User: Which surface does the binder cover on this target, the protein component of ribonuclease P? The starting point is a 63-residue minibinder.

Target: MYTFKKEERLCNKRLIDGLFHKGSSFLCYPFKVSWCAAPEHQPVPVQVVLAVSKRRYKRAVDRNLIKRRMREVYRLYKQQCLYNPLLAANKTIVLSIGFIGKEIADYSLMEKKMQKALLQLSTQATAQ

Starting binder: SSEEERKFFGLLIYMLALAIDSGDKEDIRTIFEILRQNGVSEEEAKEIYEIAKEYPEYFFGNN

Model: The site spans several strands of the target, parts of the neighboring helices and the adjoining loops. Any verdict on binding here comes from a calculated assessment of the interface, so structures and outcomes alike are predictions rather than measurements. Each step is made from the best design so far, called the reference, and compared with it. The first reference is the starting binder, which the prediction cannot place reliably on the target.

User: What does Tyr58→Arg do in the binder?

Model: It comes out about level in the prediction, so the reference stays. The new loop arginine grazes target Phe20, but there is no dependable starting arrangement to compare that with.

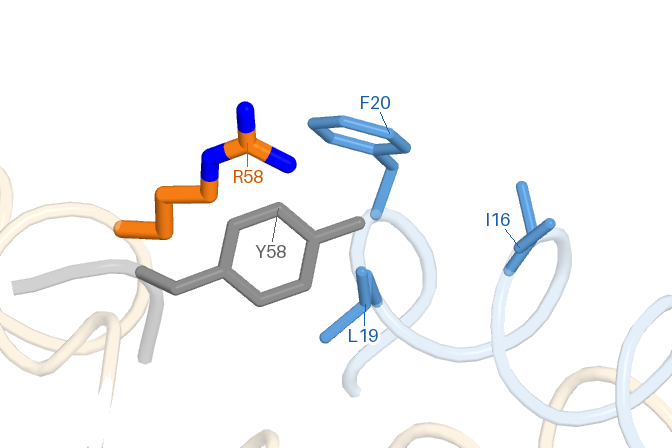
Tyr58→Arg with target Ile16, Leu19 and Phe20, showing the old side chain in gray, the new one in orange and target residues in blue. These views use one predicted model apiece and draw its polar contacts as dashes; the discussion ignores those that don't recur across predictions.

User: And Phe59→Trp, next door?

Model: The calculation has no real preference, and Phe59 stays. The larger ring, in the same loop, makes only glancing contact with target Leu19 and Lys22.

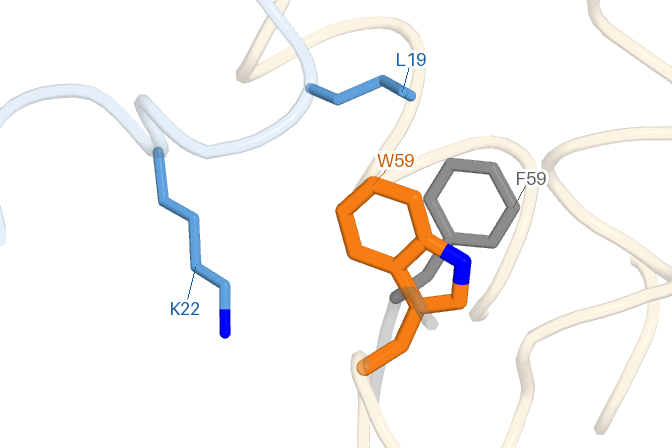
Phe59→Trp with target Leu19 and Lys22.

User: What about Leu18→Phe together with Ile48→Glu?

Model: The pair is disfavored by the calculation and dropped. It enlarges a side chain in the binder's first helix and puts a charge at a hydrophobic position in the third. Neither design can be placed reliably, so contacts cannot explain the result.

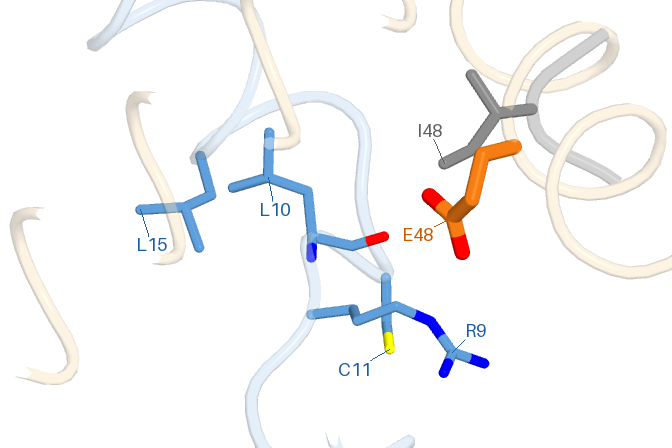
Ile48→Glu with target Arg9, Leu10, Cys11 and Leu15.

User: How does Ile31→Val fare?

Model: It comes out ahead in the prediction and becomes the reference. The binder now has a defined placement, with Val31 in its second helix lightly touching target Val49. Valine is one carbon smaller and still hydrophobic, but so faint a contact does not explain the gain.

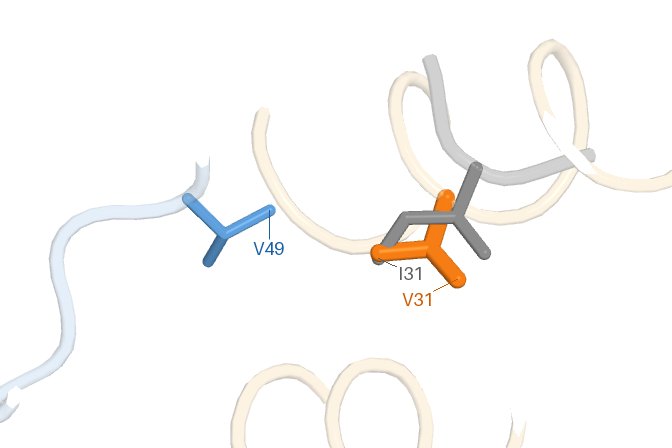
Ile31→Val with target Val49.

User: What happens with Asp21→Tyr?

Model: The modelled interaction gets far weaker, so Asp21 stays. From the binder's first helix, the aspartate hydrogen-bonds to the backbone of target Lys54. With tyrosine, the binder has no reliable placement. A bulky ring probably cannot reproduce the bond made by a short carboxylate side chain.

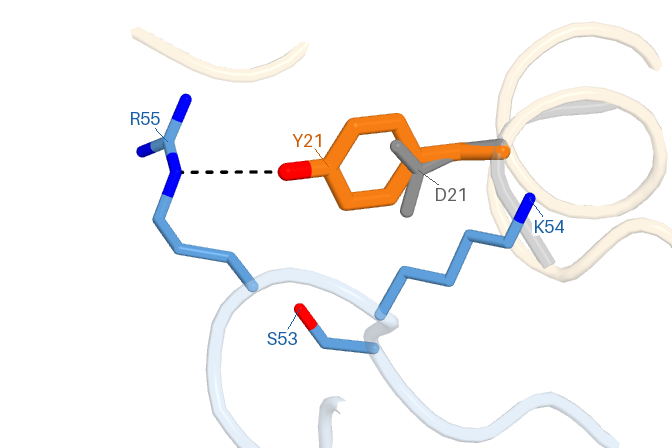
Asp21→Tyr with target Ser53, Lys54 and Arg55.

User: And Gly39→Pro?

Model: This falls far behind in the prediction and is discarded. The backbone of the binder's loop glycine hydrogen-bonds to target Arg14, whereas proline leaves the whole placement uncertain. Proline restricts backbone angles and lacks an amide hydrogen, so it may prevent the turn this loop needs.

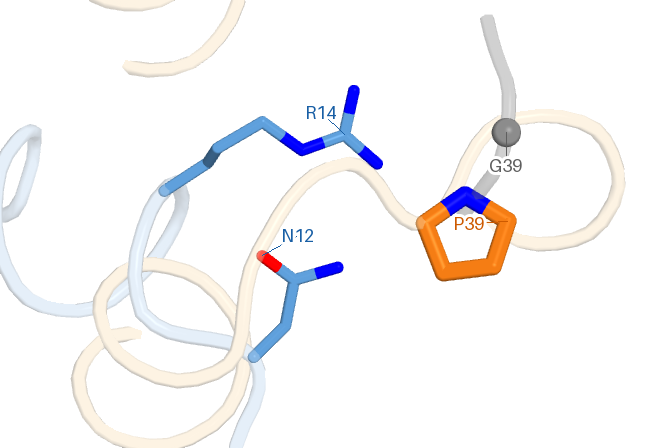
Gly39→Pro, with the variant laid onto the earlier design's pose, alongside target Asn12 and Arg14.

User: What does Asn63→Gln do?

Model: The calculation favors it, and Gln63 joins the reference. Asparagine at the binder's tail has no consistent target contact, while glutamine brushes target Lys32 and Ile100. The extra methylene may help the amide reach, though such light contacts are a thin explanation.

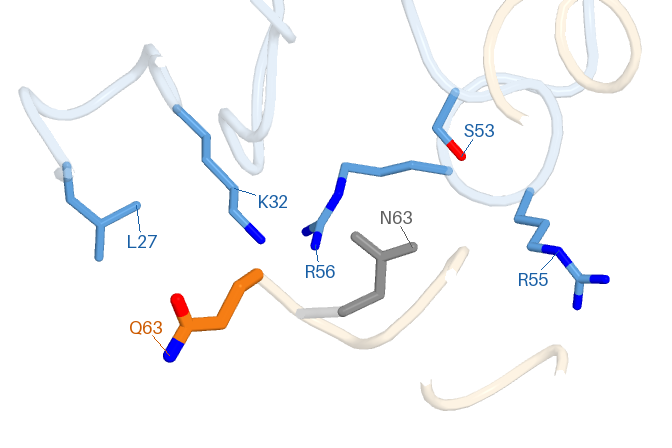
Asn63→Gln with target Leu27, Lys32, Ser53, Arg55 and Arg56.

User: How about Phe59→Tyr?

Model: The modelled interaction gets weaker, so the reference keeps Phe59. Phenylalanine rests against target Leu19 and Phe20, but tyrosine retains only Leu19. Binder Arg6, Tyr14 and Ile48 also lose their packing against target Gly18, Lys22 and Ile16, respectively. The added hydroxyl may suit this hydrophobic patch poorly in this arrangement of the loop.

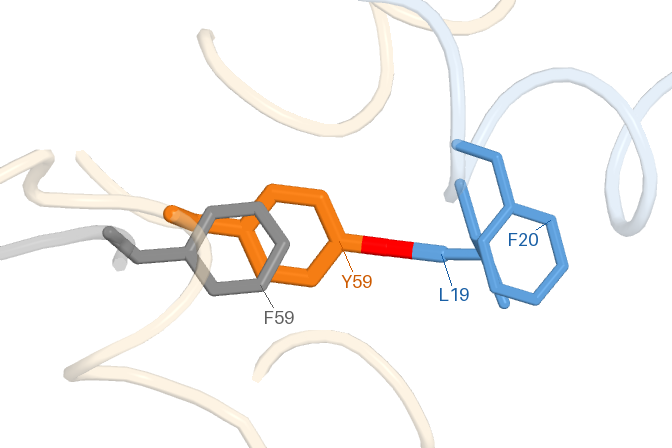
Phe59→Tyr with target Leu19 and Phe20.

User: What comes of Glu5→Arg with Leu12→Met?

Model: Together they are favored by the calculation, and both are carried forward. These first-helix positions actually loosen their own contacts, going from packing to a light touch: position 5 with target Arg14, and position 12 with target Val94.

Elsewhere, binder Lys7, Phe8 and Thr30 gain packing against target Gly23, Cys36 and Val49, respectively, while binder Arg6, Phe8 and Leu11 lose it against target Gly18, Ala38 and Lys22. The benefit may lie in this redistribution, and neither replacement can take the credit alone.

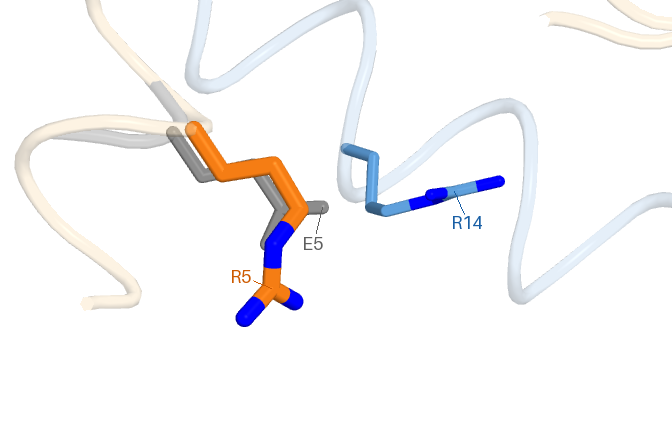
Glu5→Arg with target Arg14.

User: And Gln37→Asn?

Model: The prediction is essentially unchanged, as is the reference. Either amide in the binder's second helix hydrogen-bonds to target Gln47, and the backbone bond to target Gln42 persists. Binder Asn38 loses its own bond to target Gln47, at no evident cost.

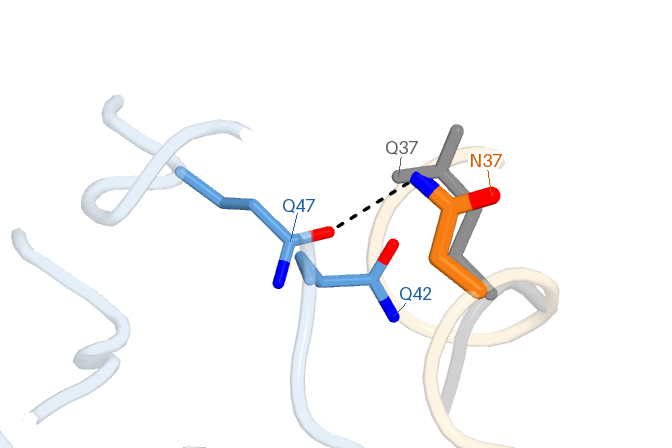
Gln37→Asn with target Gln42 and Gln47.

User: What about Pro56→Ala?

Model: It comes out behind in the prediction and is not kept. The loop proline grazes target Arg55, whereas alanine has no lasting contact and the binder shifts. Binder Arg6 leaves target Asp17 and His21, binder Ile13 trades target Leu19 for Ile16, and binder Tyr14 gains target Phe20. Proline's rigidity may help position this version of the loop.

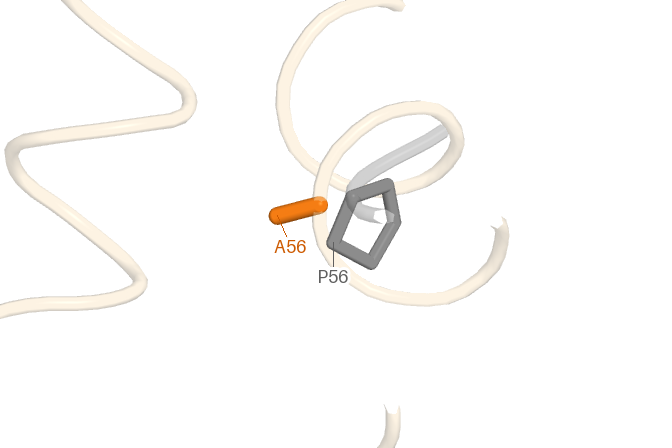
Pro56→Ala, with the old binder laid onto the new pose and no target residue close enough to draw.

User: How do Val31→Ile and Glu44→Lys do together?

Model: The modelled interaction gets stronger, making this the reference. Position 31 regains its original isoleucine and still just touches target Val49. In the third helix, Glu44 gives up a salt bridge with target Arg14, and the lysine skims target Cys11 and Leu15.

Binder Asp21 gains a salt bridge with target Arg55, and binder Asp27 settles against target Val49. These may outweigh the losses, which include contacts of binder Arg6, Ser22 and Glu47 with target Asp17, Arg63 and Leu15, respectively. The two replacements are not separated here, but valine is evidently not required.

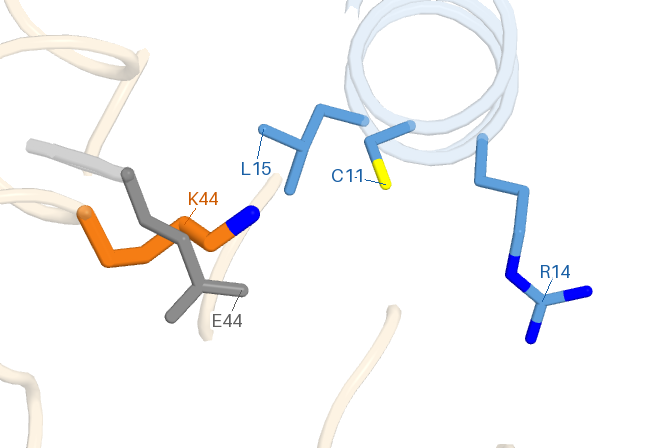
Glu44→Lys with target Cys11, Arg14 and Leu15.

User: What does Gly61→Lys do?

Model: The calculation rates it about equal, so Gly61 stays. Neither residue at this loop position holds a target contact. Binder Tyr58 gains packing against target Ile16 and Phe20 without a clear benefit.

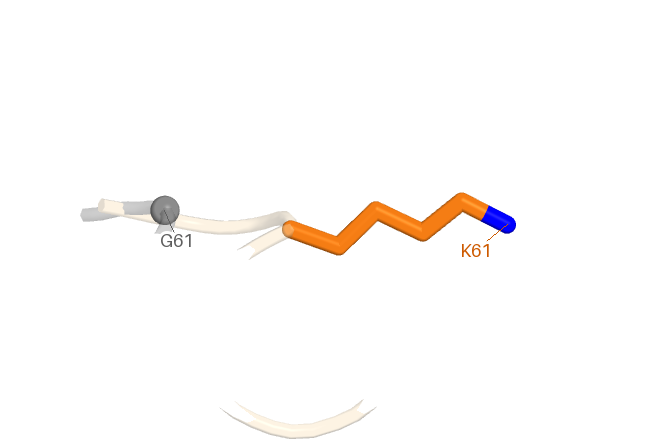
Gly61→Lys, with the old binder laid onto the new pose and no target residue near enough to draw.

User: What if Pro56→Ala and Phe59→Tyr are combined?

Model: They finish about even with the reference in the prediction and are not adopted, although each alone falls behind an earlier reference. Ala56 again loses the light touch on target Arg55. Tyr59 leaves target Leu19 to pack against and hydrogen-bond with target Asp17. The backbones of binder Tyr59 and Phe60 now bond to target Arg55, which loses its packing and salt bridge with binder Asp21. The gains and losses seem to cancel.

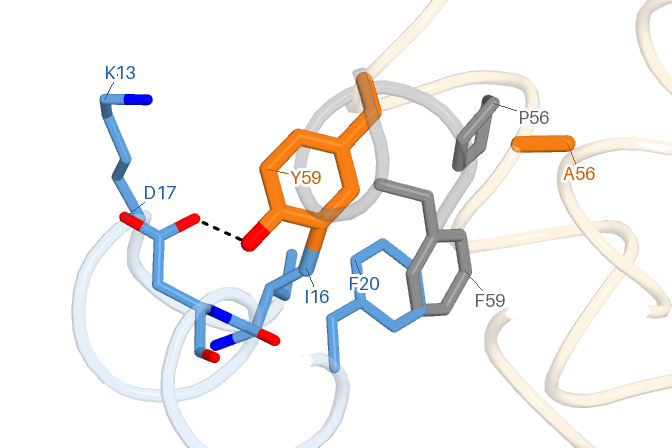
Phe59→Tyr and Pro56→Ala, with the old binder laid onto the new pose, alongside target Lys13, Ile16, Asp17 and Phe20.

User: And Leu18→Ile with Asp27→Asn?

Model: The modelled interaction holds steady, and the reference stands. Binder position 18 keeps a faint contact with target Ala51 but loses one with Ser96. In the second helix, position 27 still lies against target Val49 and exchanges its salt bridge with target Lys67 for hydrogen bonds to that lysine and the target Leu50 backbone. Binder Glu26 picks up a salt bridge to Lys67, perhaps compensating, while binder Asp21 loses packing against target Arg55.

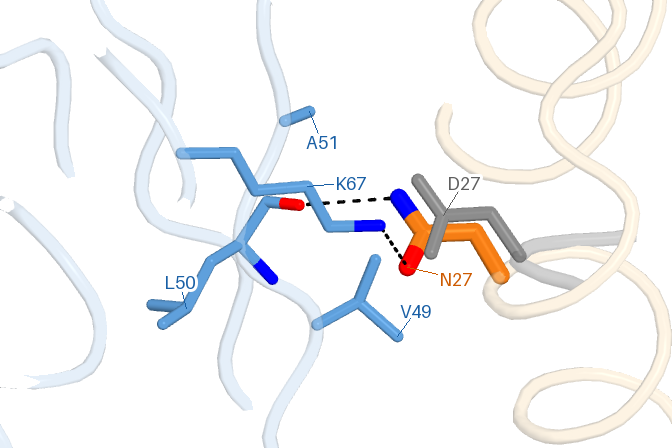
Asp27→Asn with target Val49, Leu50, Ala51 and Lys67.

User: What does Asp27→Asn do by itself?

Model: It too is a tie in the calculation, so Asp27 remains. Asparagine keeps the packing against target Val49 and hydrogen-bonds to target Lys67 and the Leu50 backbone. Those bonds apparently make up for the salt bridge, suggesting that the charge is dispensable here.

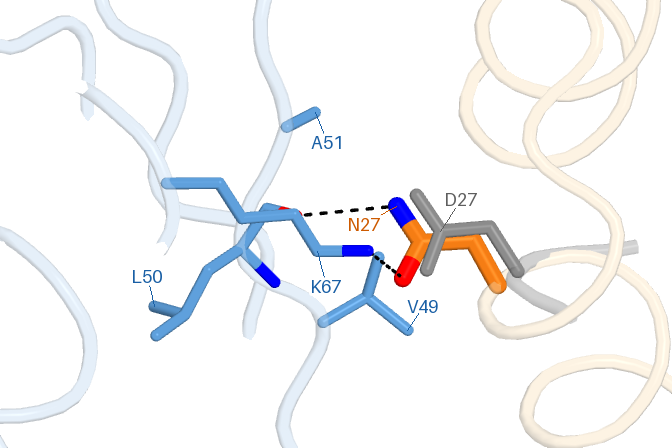
Asp27→Asn as a single replacement, with target Val49, Leu50, Ala51 and Lys67.

User: How about Ile48→Leu with Ala52→Gly?

Model: The calculation strongly disfavors the pair, and neither is kept. In the binder's third helix, position 48 loses a light contact with target Leu15 while position 52 gains one. The binder shifts: its Tyr14 meets target Ile16 and Leu19, its Ala17 backbone bonds to target Asn12, and its Phe60 leaves target Arg55. Glycine may loosen the helix and leucine may alter its packing, but their effects cannot be separated.

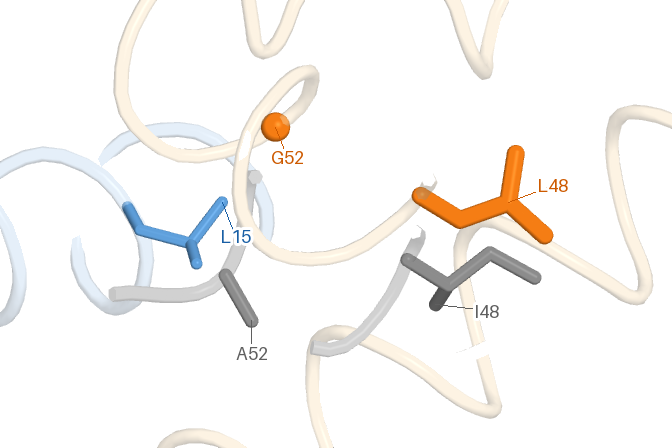
Ile48→Leu and Ala52→Gly, with the old binder laid onto the new pose, alongside target Leu15.

User: What happens with Asp24→Glu and Ile34→Lys?

Model: The modelled interaction gets much weaker, leaving the reference unchanged. Binder Asp24, in a loop, forms a salt bridge with target Lys67, and Ile34, in the second helix, nestles against target Gln47 and Val94. The variant cannot be placed reliably. A charge in that packed spot is a plausible cause, though lengthening the acidic side chain may also contribute.

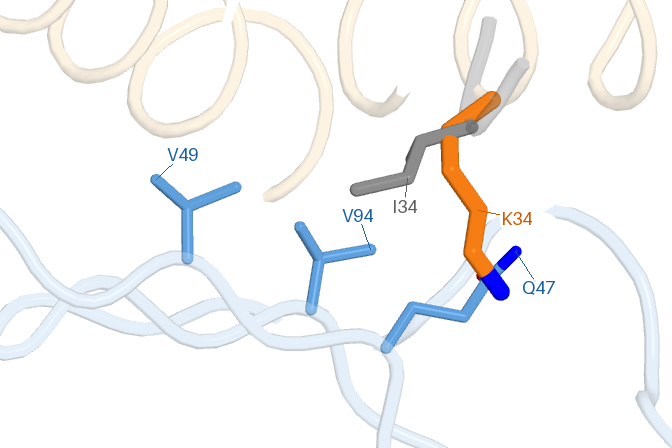
Ile34→Lys, with the variant laid onto the earlier design's pose, alongside target Gln47, Val49 and Val94.

User: Which design is best overall?

Model: It is the one carrying Glu5→Arg, Leu12→Met, Glu44→Lys and Asn63→Gln, with position 31 back at isoleucine. It comes out far ahead of the start in the prediction, with a confidently modelled interface.

Its sequence is: SSEERRKFFGLMIYMLALAIDSGDKEDIRTIFEILRQNGVSEEKAKEIYEIAKEYPEYFFGNQ

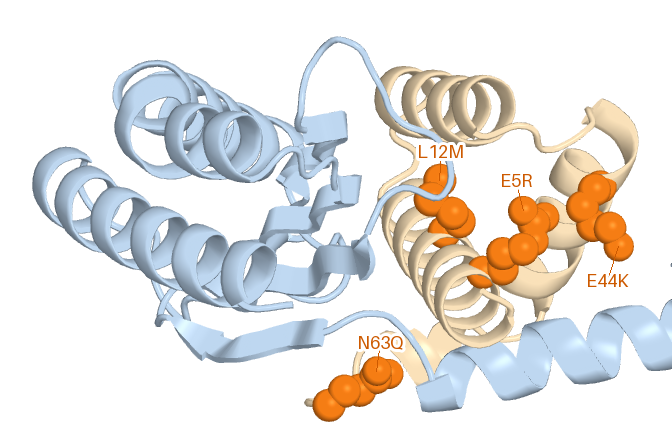
The whole final complex, with the target pale blue, the binder pale orange and side chains that differ from the start as orange spheres.

User: So what does this target want from a binder?

Model: The predictions favor hydrophobic side chains over two patches. Binder Phe8, Leu11, Met15 and Ile34 cover the strand surface around target Cys36, Val49 and Val94, with binder Thr30 alongside. Binder Phe9, Ile13, Ile51 and Phe59 cover the helical patch at target Leu15 and Leu19.

Around these, they favor short acidic side chains facing the target's basic residues. Binder Asp21 engages target Ser53, the Lys54 backbone and Arg55, while binder Asp24 and Asp27 pair with target Lys67, though asparagine serves about as well at 27. Amides at binder positions 37 and 38 supply hydrogen bonds around target Gln42 and Gln47. The retained replacements make only light contacts when introduced, so their benefit may be largely indirect.

The predictions argue against a bulky ring at binder position 21, proline at 39, and either Tyr59 or Ala56 alone. With less certainty about the cause, since these come in pairs, they also argue against charges in place of binder Ile34 or Ile48, and glycine at 52 within the third helix.